The target is an anti-sigma factor antagonist from Streptomycetaceae, possibly a single domain of the full protein. Its binding site is a mostly helical surface with adjoining loops, mixing nonpolar side chains with several arginines.

Target sequence: MIVRLDGAVDLEDRHPLQQALARVVQSRPPRLIVDLTGLAFCHSVCLNALLTARRRARAVGVEMVLAAPPPQTRRVLEITGADEVFTICSDVRSALADTCPPHSP

Starting design, a 92-residue minibinder: QEFRGEGVRARVDVERLPDGRVRVVLEVEYLKDGQPVTRRREFVEPFDRDAEPRGPMVLLLDDENWLNIRMDAAGRVEEVTFTEDDRDYVLN

Predicted structure:
Amino acid sequence: MIVRLDGAVDLEDRHPLQQALARVVQSRPPRLIVDLTGLAFCHSVCLNALLTARRRARAVGVEMVLAAPPPQTRRVLEITGADEVFTICSDVRSALADTCPPHSP
Amino acid sequence: QEFRGEGVRARVDVERLPDGRVRVVLEVEYLKDGQPVTRRREFVEPFDRDAEPRGPMVLLLDDENWLNIRMDAAGRVEEVTFTEDDRDYVLN
Repeated sequence: MIVRLDGAVDLEDRHPLQQALARVVQSRPPRLIVDLTGLAFCHSVCLNALLTARRRARAVGVEMVLAAPPPQTRRVLEITGADEVFTICSDVRSALADTCPPHSP
Repeated sequence: QEFRGEGVRARVDVERLPDGRVRVVLEVEYLKDGQPVTRRREFVEPFDRDAEPRGPMVLLLDDENWLNIRMDAAGRVEEVTFTEDDRDYVLN
């Protein structure tokens, strides 16, 4: 299952994004790939929605992967500490092939 | 500056550096799976100033708990919200 985020993410209302991700997680795909290619900047609205979706995915056994974060989004993930809890792939192809770097213990 | 609520205590210190960046130091005590833990985070200005207005910032404490920190236009911490188990707790 691939979900793409783009510049249409509402910077002031996280509920539509949270609901969309919740619906995907509820369908229990073995893997949820969030394509960040079009998200030039990850505002707190987006990050809160992703973290909430991750918690829900873990609760039901859905593997969640973030793919292809542009440079500023990658920086936000690093500064917030989110890069330590998400699996992040450099491109969608690697996420589909399950060839991203493994989680370190 | 100290924020508290629901068994969570956060001390937040903000310092404006001479070059205009902001250093934030956090010390948070909270419960993880019923166990008291303390987490310390320190960072300098979390985003590119030219590309982002000052707004709420997310900081992860661990793989299941995070904070939202809102700063005012002067760079002072105005609100801290702790997120745990699909609940958000505004700390005072």

All structures here are computed, and calculation rather than experiment decides whether a change helps, hurts or preserves binding. Every substitution is in the binder, and each variant is compared with the current lead, initially the starting design.

What does Met57→Phe do in strand 5?

Result: It is predicted to be harmless. The methionine only grazes target Ile79, and the phenylalanine finds no lasting partner, so little appears to be at stake. The starting design remains the lead.

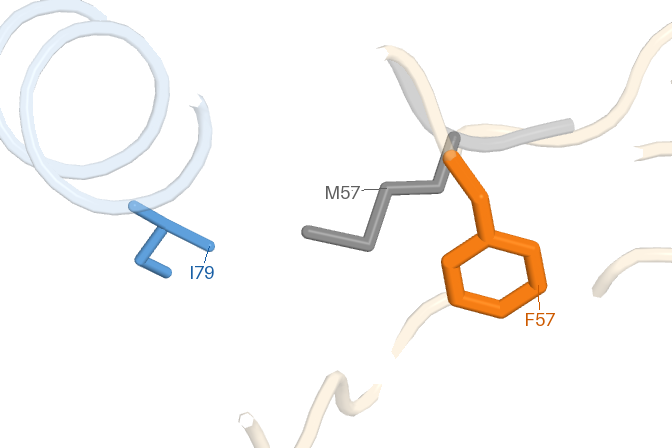
Met57→Phe near target Ile79, with the old side chain gray, the new one orange and target residues blue. In every panel, a dashed line is a polar contact in that particular model; the description keeps to bonds found in a majority of the models.

How do Glu52→Lys, in a loop, and Glu84→Asp, in strand 7, fare together?

Result: Computed binding stays about level, and neither is kept. Binder position 52 loses its contact with target Phe41, while either acid at 84 just brushes target Arg55. Neither contact seems essential.

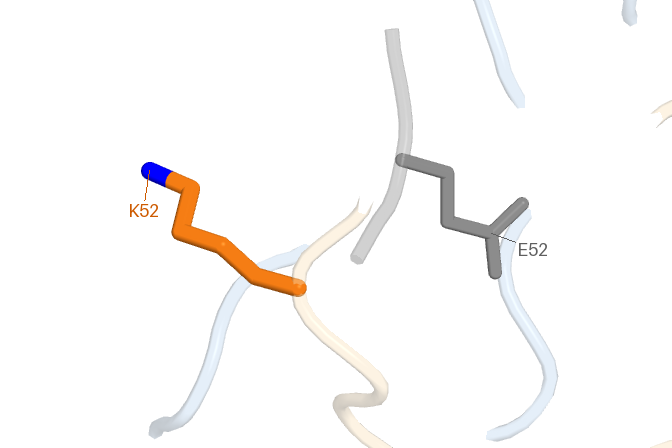
Glu52→Lys, with the old binder overlaid on the new pose and no target residue near enough to draw.

What follows from Arg41→Tyr in strand 4?

Result: Computed binding goes down sharply, and the variant is dropped. The arginine only skims target Thr80 and Gly81, yet with tyrosine the binder cannot be placed reliably. Such light contacts do not explain so large a loss.

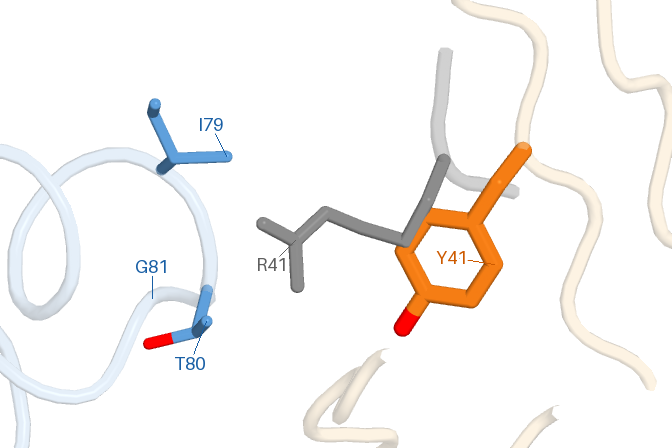
Arg41→Tyr beside target Ile79, Thr80 and Gly81.

What is the effect of Val58→Tyr in strand 5?

Result: It is expected to reduce affinity greatly and is discarded. The valine rests against target Ser44 and Leu47, whereas the tyrosine variant has no dependable docking position. A large ring may not fit where the compact valine sits.

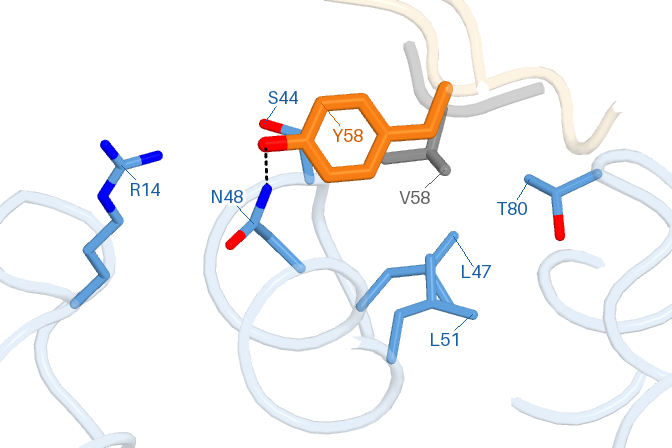
Val58→Tyr with target Arg14, Ser44, Leu47, Asn48, Leu51 and Thr80.

How does the pair of loop substitutions Asp63→Leu and Asp86→Gln perform?

Result: The pair is predicted to be very harmful and is rejected. Binder Asp63 makes a backbone hydrogen bond to target Arg54 and a salt bridge with target Arg58, while binder Asp86 pairs with target Arg55. With both charges gone, the binding arrangement becomes uncertain. Lost attraction to these arginines is plausible, but neither substitution can be blamed individually.

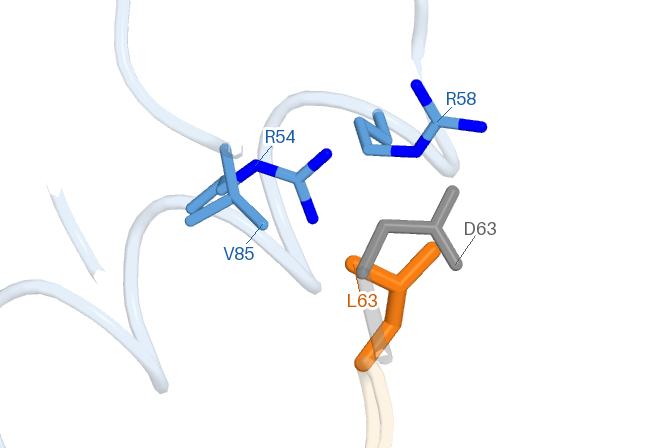
Asp63→Leu near target Arg54, Arg58 and Val85.

What happens with Val58→Met?

Result: This is predicted to weaken binding severely, so valine stays. No reliable complex emerges to replace valine's fit against target Ser44 and Leu47. Methionine is nonpolar and flexible but, like tyrosine, longer than valine, which suggests limited room.

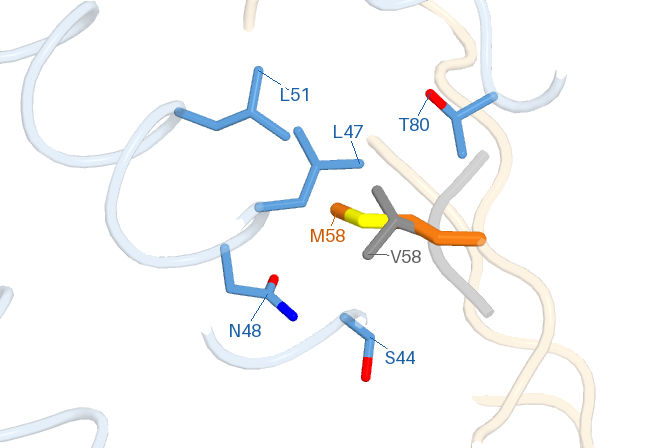
Val58→Met with target Ser44, Leu47, Asn48, Leu51 and Thr80.

What comes of combining Arg41→Tyr with Val58→His?

Result: Computed binding falls steeply, and the lead is unchanged. The original residues meet target Thr80 and Gly81, and Ser44 and Leu47, respectively, but the variant's placement is unresolved. Arg41→Tyr alone already gives a large predicted loss, so histidine's own effect is unknown.

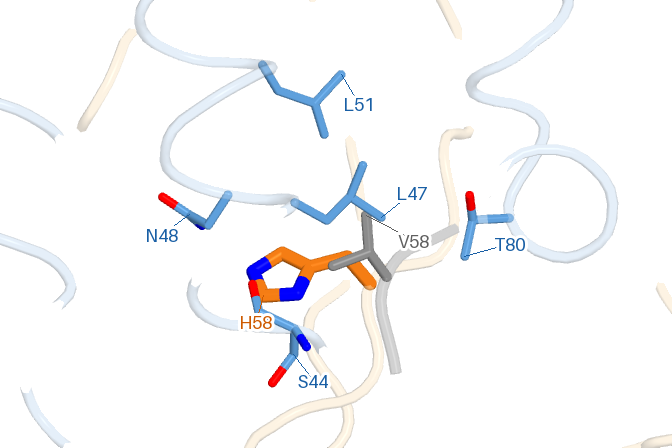
Val58→His with target Ser44, Leu47, Asn48, Leu51 and Thr80.

What does Leu60→Arg do in strand 5?

Result: A large drop in affinity is expected, and leucine stays. It nestles among target Leu51, Gly81, Ala82 and Val85, with a backbone-to-backbone hydrogen bond to target Thr80. The arginine variant yields no trustworthy complex, probably because a long, charged side chain suits this nonpolar patch poorly.

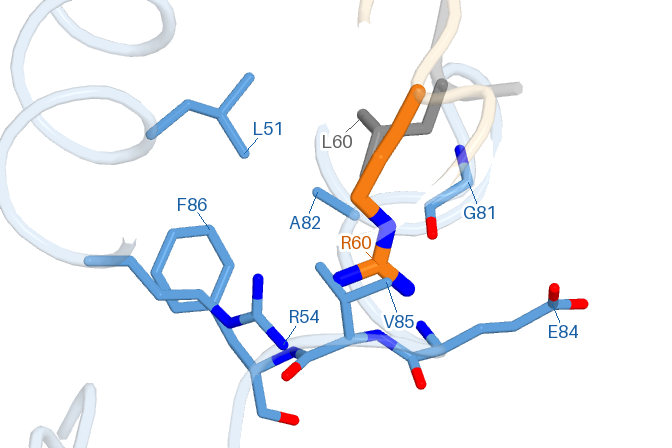
Leu60→Arg overlaid on the earlier design's pose, with target residues including Leu51, Gly81, Ala82 and Val85.

How does Asn68→Asp in strand 6 affect the design?

Result: It is predicted to be harmful and is not adopted. The asparagine hydrogen-bonds to target Asn48, while aspartate leaves the docking in doubt. The two are similar in shape, so the added charge or the lost hydrogen-bond donor may be responsible.

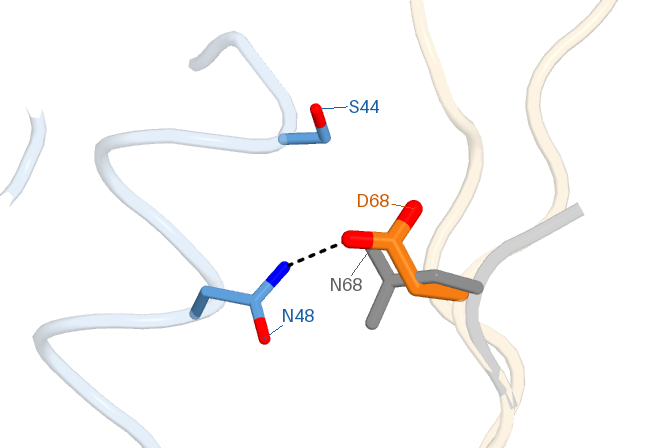
Asn68→Asp beside target Ser44 and Asn48.

What is the outcome of Asp50→Val in helix 1?

Result: It is expected to enhance affinity, and this variant becomes the current lead. Neither residue keeps contact with the target, so the effect is presumably indirect. Binder Arg41 gains a hydrogen bond to the backbone of target Ile79, and binder Glu45 now touches Ile79 and forms a salt bridge with target Arg75. Meanwhile, binder Leu59 parts from target Thr80, and binder Glu64 loses its backbone hydrogen bond to target Arg55.

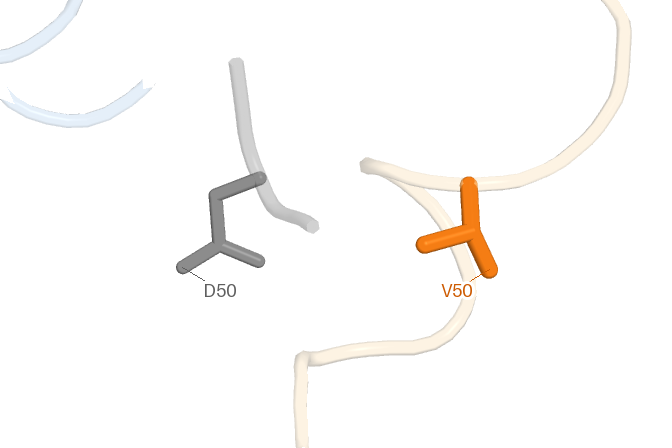
Asp50→Val, with the old binder overlaid on the new pose and no target residue within drawing range.

How does the current lead respond to Arg41→Glu?

Result: Computed binding goes down, so arginine is retained. In this lead it hydrogen-bonds to the target backbone at Ile79 and Thr80, while glutamate makes no lasting contact. Arginine's reach and ability to donate bonds to backbone carbonyls may be what neither glutamate nor tyrosine matches.

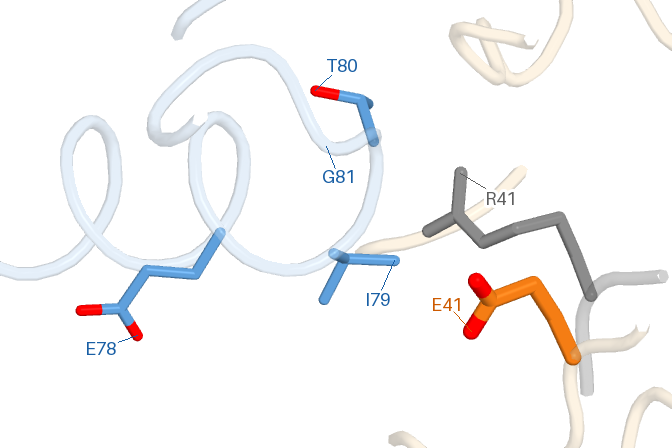
Arg41→Glu near target Glu78, Ile79, Thr80 and Gly81.

What does the loop substitution Asp86→Gly do?

Result: It is predicted to be harmless, and the lead stands. The aspartate's salt bridge, with target Arg56 in this lead, gives way to a glancing contact with target Arg55. Binder Arg49 also loses a hydrogen bond to target Gln72. Both bonds appear dispensable.

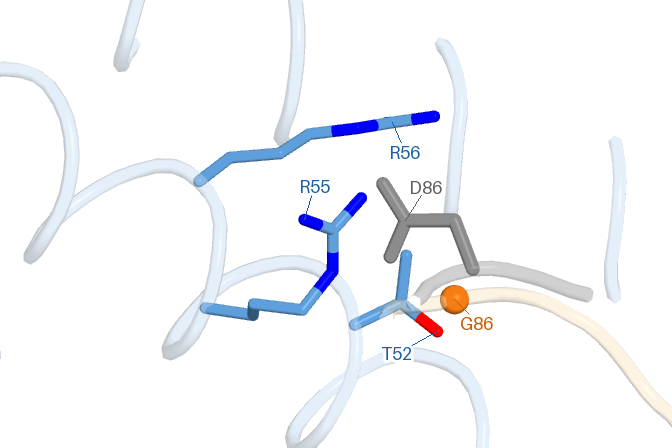
Asp86→Gly near target Thr52, Arg55 and Arg56.

What is the effect of Pro56→Ile in strand 5?

Result: The substitution is predicted to strengthen binding and joins the current lead. Both residues lie against target Ser44, though proline's backbone hydrogen bond to it disappears. Binder Arg54 gains a hydrogen bond to the backbone of target Glu12. Isoleucine generally suits strands better than proline, which may help position the neighboring loop.

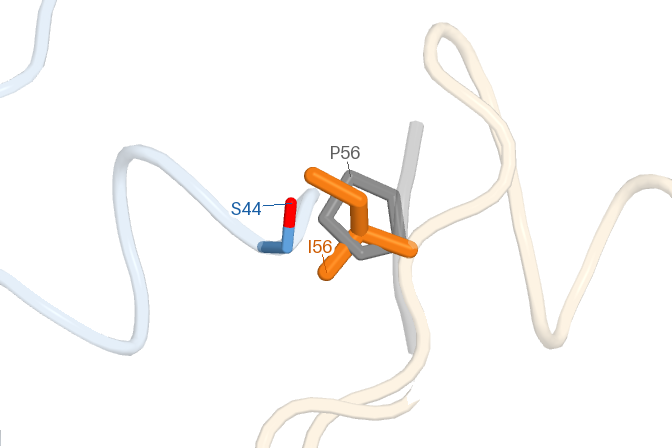
Pro56→Ile beside target Ser44.

How do Glu45→Met, in strand 4, and Asp86→Glu fare together?

Result: Expected affinity is about the same, and neither is carried forward. Methionine keeps the contact with target Ile79 but cannot form the salt bridge to target Arg75, while the longer acid at 86 still pairs with target Arg56. Among other shifts, binder Arg41 trades its bond to the Ile79 backbone for a salt bridge with target Glu84. Gains and losses may cancel.

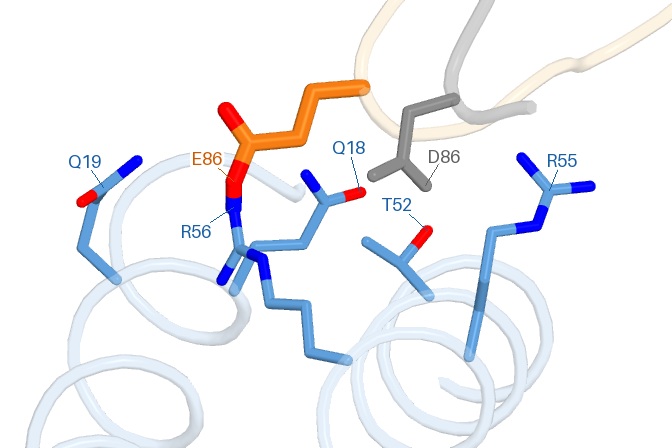
Asp86→Glu with target Gln18, Gln19, Thr52, Arg55 and Arg56.

What follows from Glu52→Ala?

Result: Computed binding hardly moves, so the lead is retained. The glutamate only brushes target Phe41, His43 and Ser44, and alanine still brushes the first two. As the lysine variant also suggests, this position seems permissive.

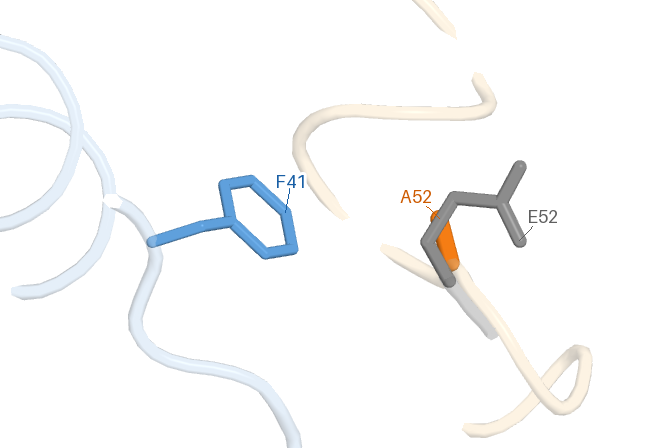
Glu52→Ala near target Phe41.

What does Asp88→Glu do in strand 8?

Result: It is predicted to be harmless but is not kept. Either acid forms a salt bridge with target Arg14, so the extra length seems tolerated. Binder Glu52 gains contacts with target His43 and Ser44, while binder Arg54 loses its bond to target Glu12.

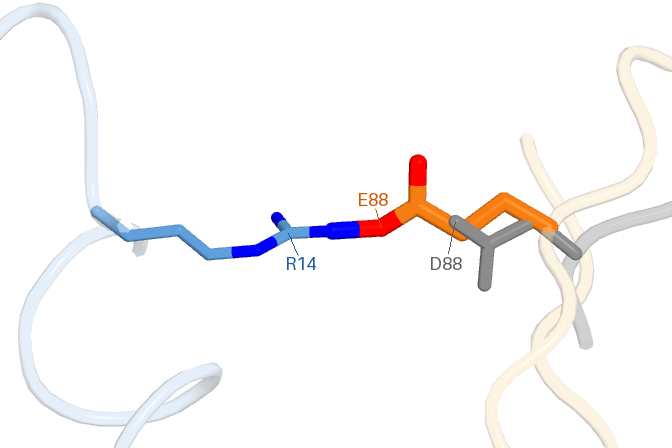
Asp88→Glu beside target Arg14.

What happens when Met57→Phe accompanies Leu60→Val in strand 5?

Result: The pair is predicted to be helpful and gives the new lead. Unlike the methionine, Phe57 settles against target Ile79 and Thr80. Val60 preserves leucine's contacts with target Leu51, Thr80, Gly81, Ala82 and Val85, including the backbone hydrogen bond. Binder Arg41 gains a bond to the backbone of target Glu78, and binder Asp63 leaves target Val85 but gains a salt bridge with target Arg54. The smaller valine may let the strand sit differently, but Met57→Phe was tested alone only on the starting design, so the credit cannot be divided.

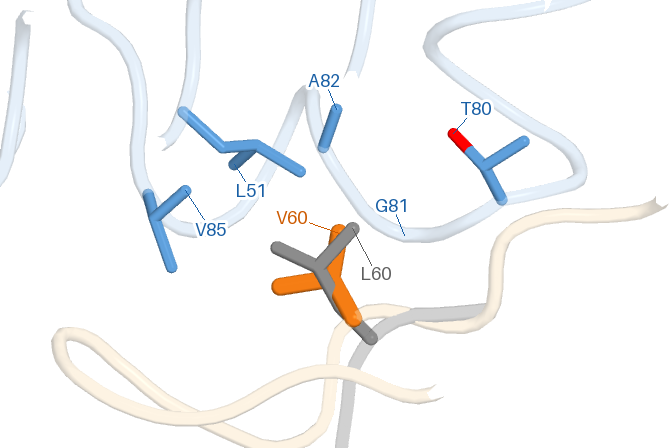
Leu60→Val among target Leu51, Thr80, Gly81, Ala82 and Val85.

The best design overall carries Asp50→Val, Pro56→Ile, Met57→Phe and Leu60→Val. It is predicted to bind far more strongly than the starting design, and its interface is modelled with confidence.

Final sequence: QEFRGEGVRARVDVERLPDGRVRVVLEVEYLKDGQPVTRRREFVEPFDRVAEPRGIFVLVLDDENWLNIRMDAAGRVEEVTFTEDDRDYVLN

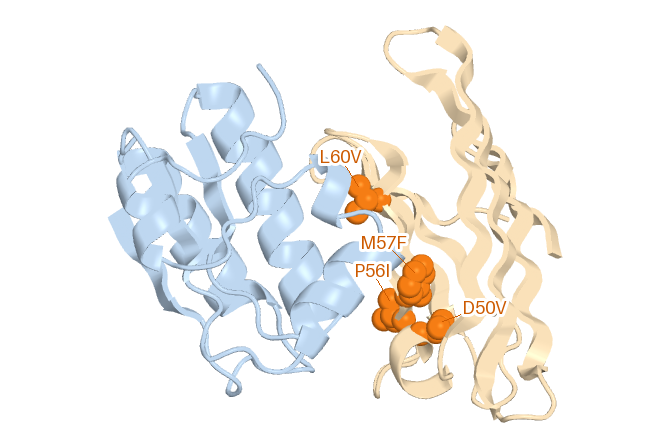
The final complex, with the target pale blue, the binder pale orange and side chains that differ from the start as orange spheres.

The predictions favor a nonpolar strand 5 at the heart of the interface. In the binder, that means isoleucine at 56 against target Ser44, compact valine at 58 against Ser44 and Leu47, and an aliphatic residue at 60 in the patch around Leu51 and Val85. Valine at 60 is favored in company with phenylalanine at 57, which covers target Ile79 and Thr80. Away from direct contact, valine is preferred to aspartate at binder position 50.

Around this core, the predictions favor binder Arg41 reaching the target backbone near Ile79 and a neutral Asn68 facing target Asn48, which the untested binder Trp66 also bonds to. Binder acids at 63 and 88 complement target arginines, while positions 52 and 86 appear more forgiving. The predictions argue against longer side chains at binder position 58, arginine at 60, aspartate at 68, tyrosine or glutamate at 41, and removing the charges at 63 and 86 together.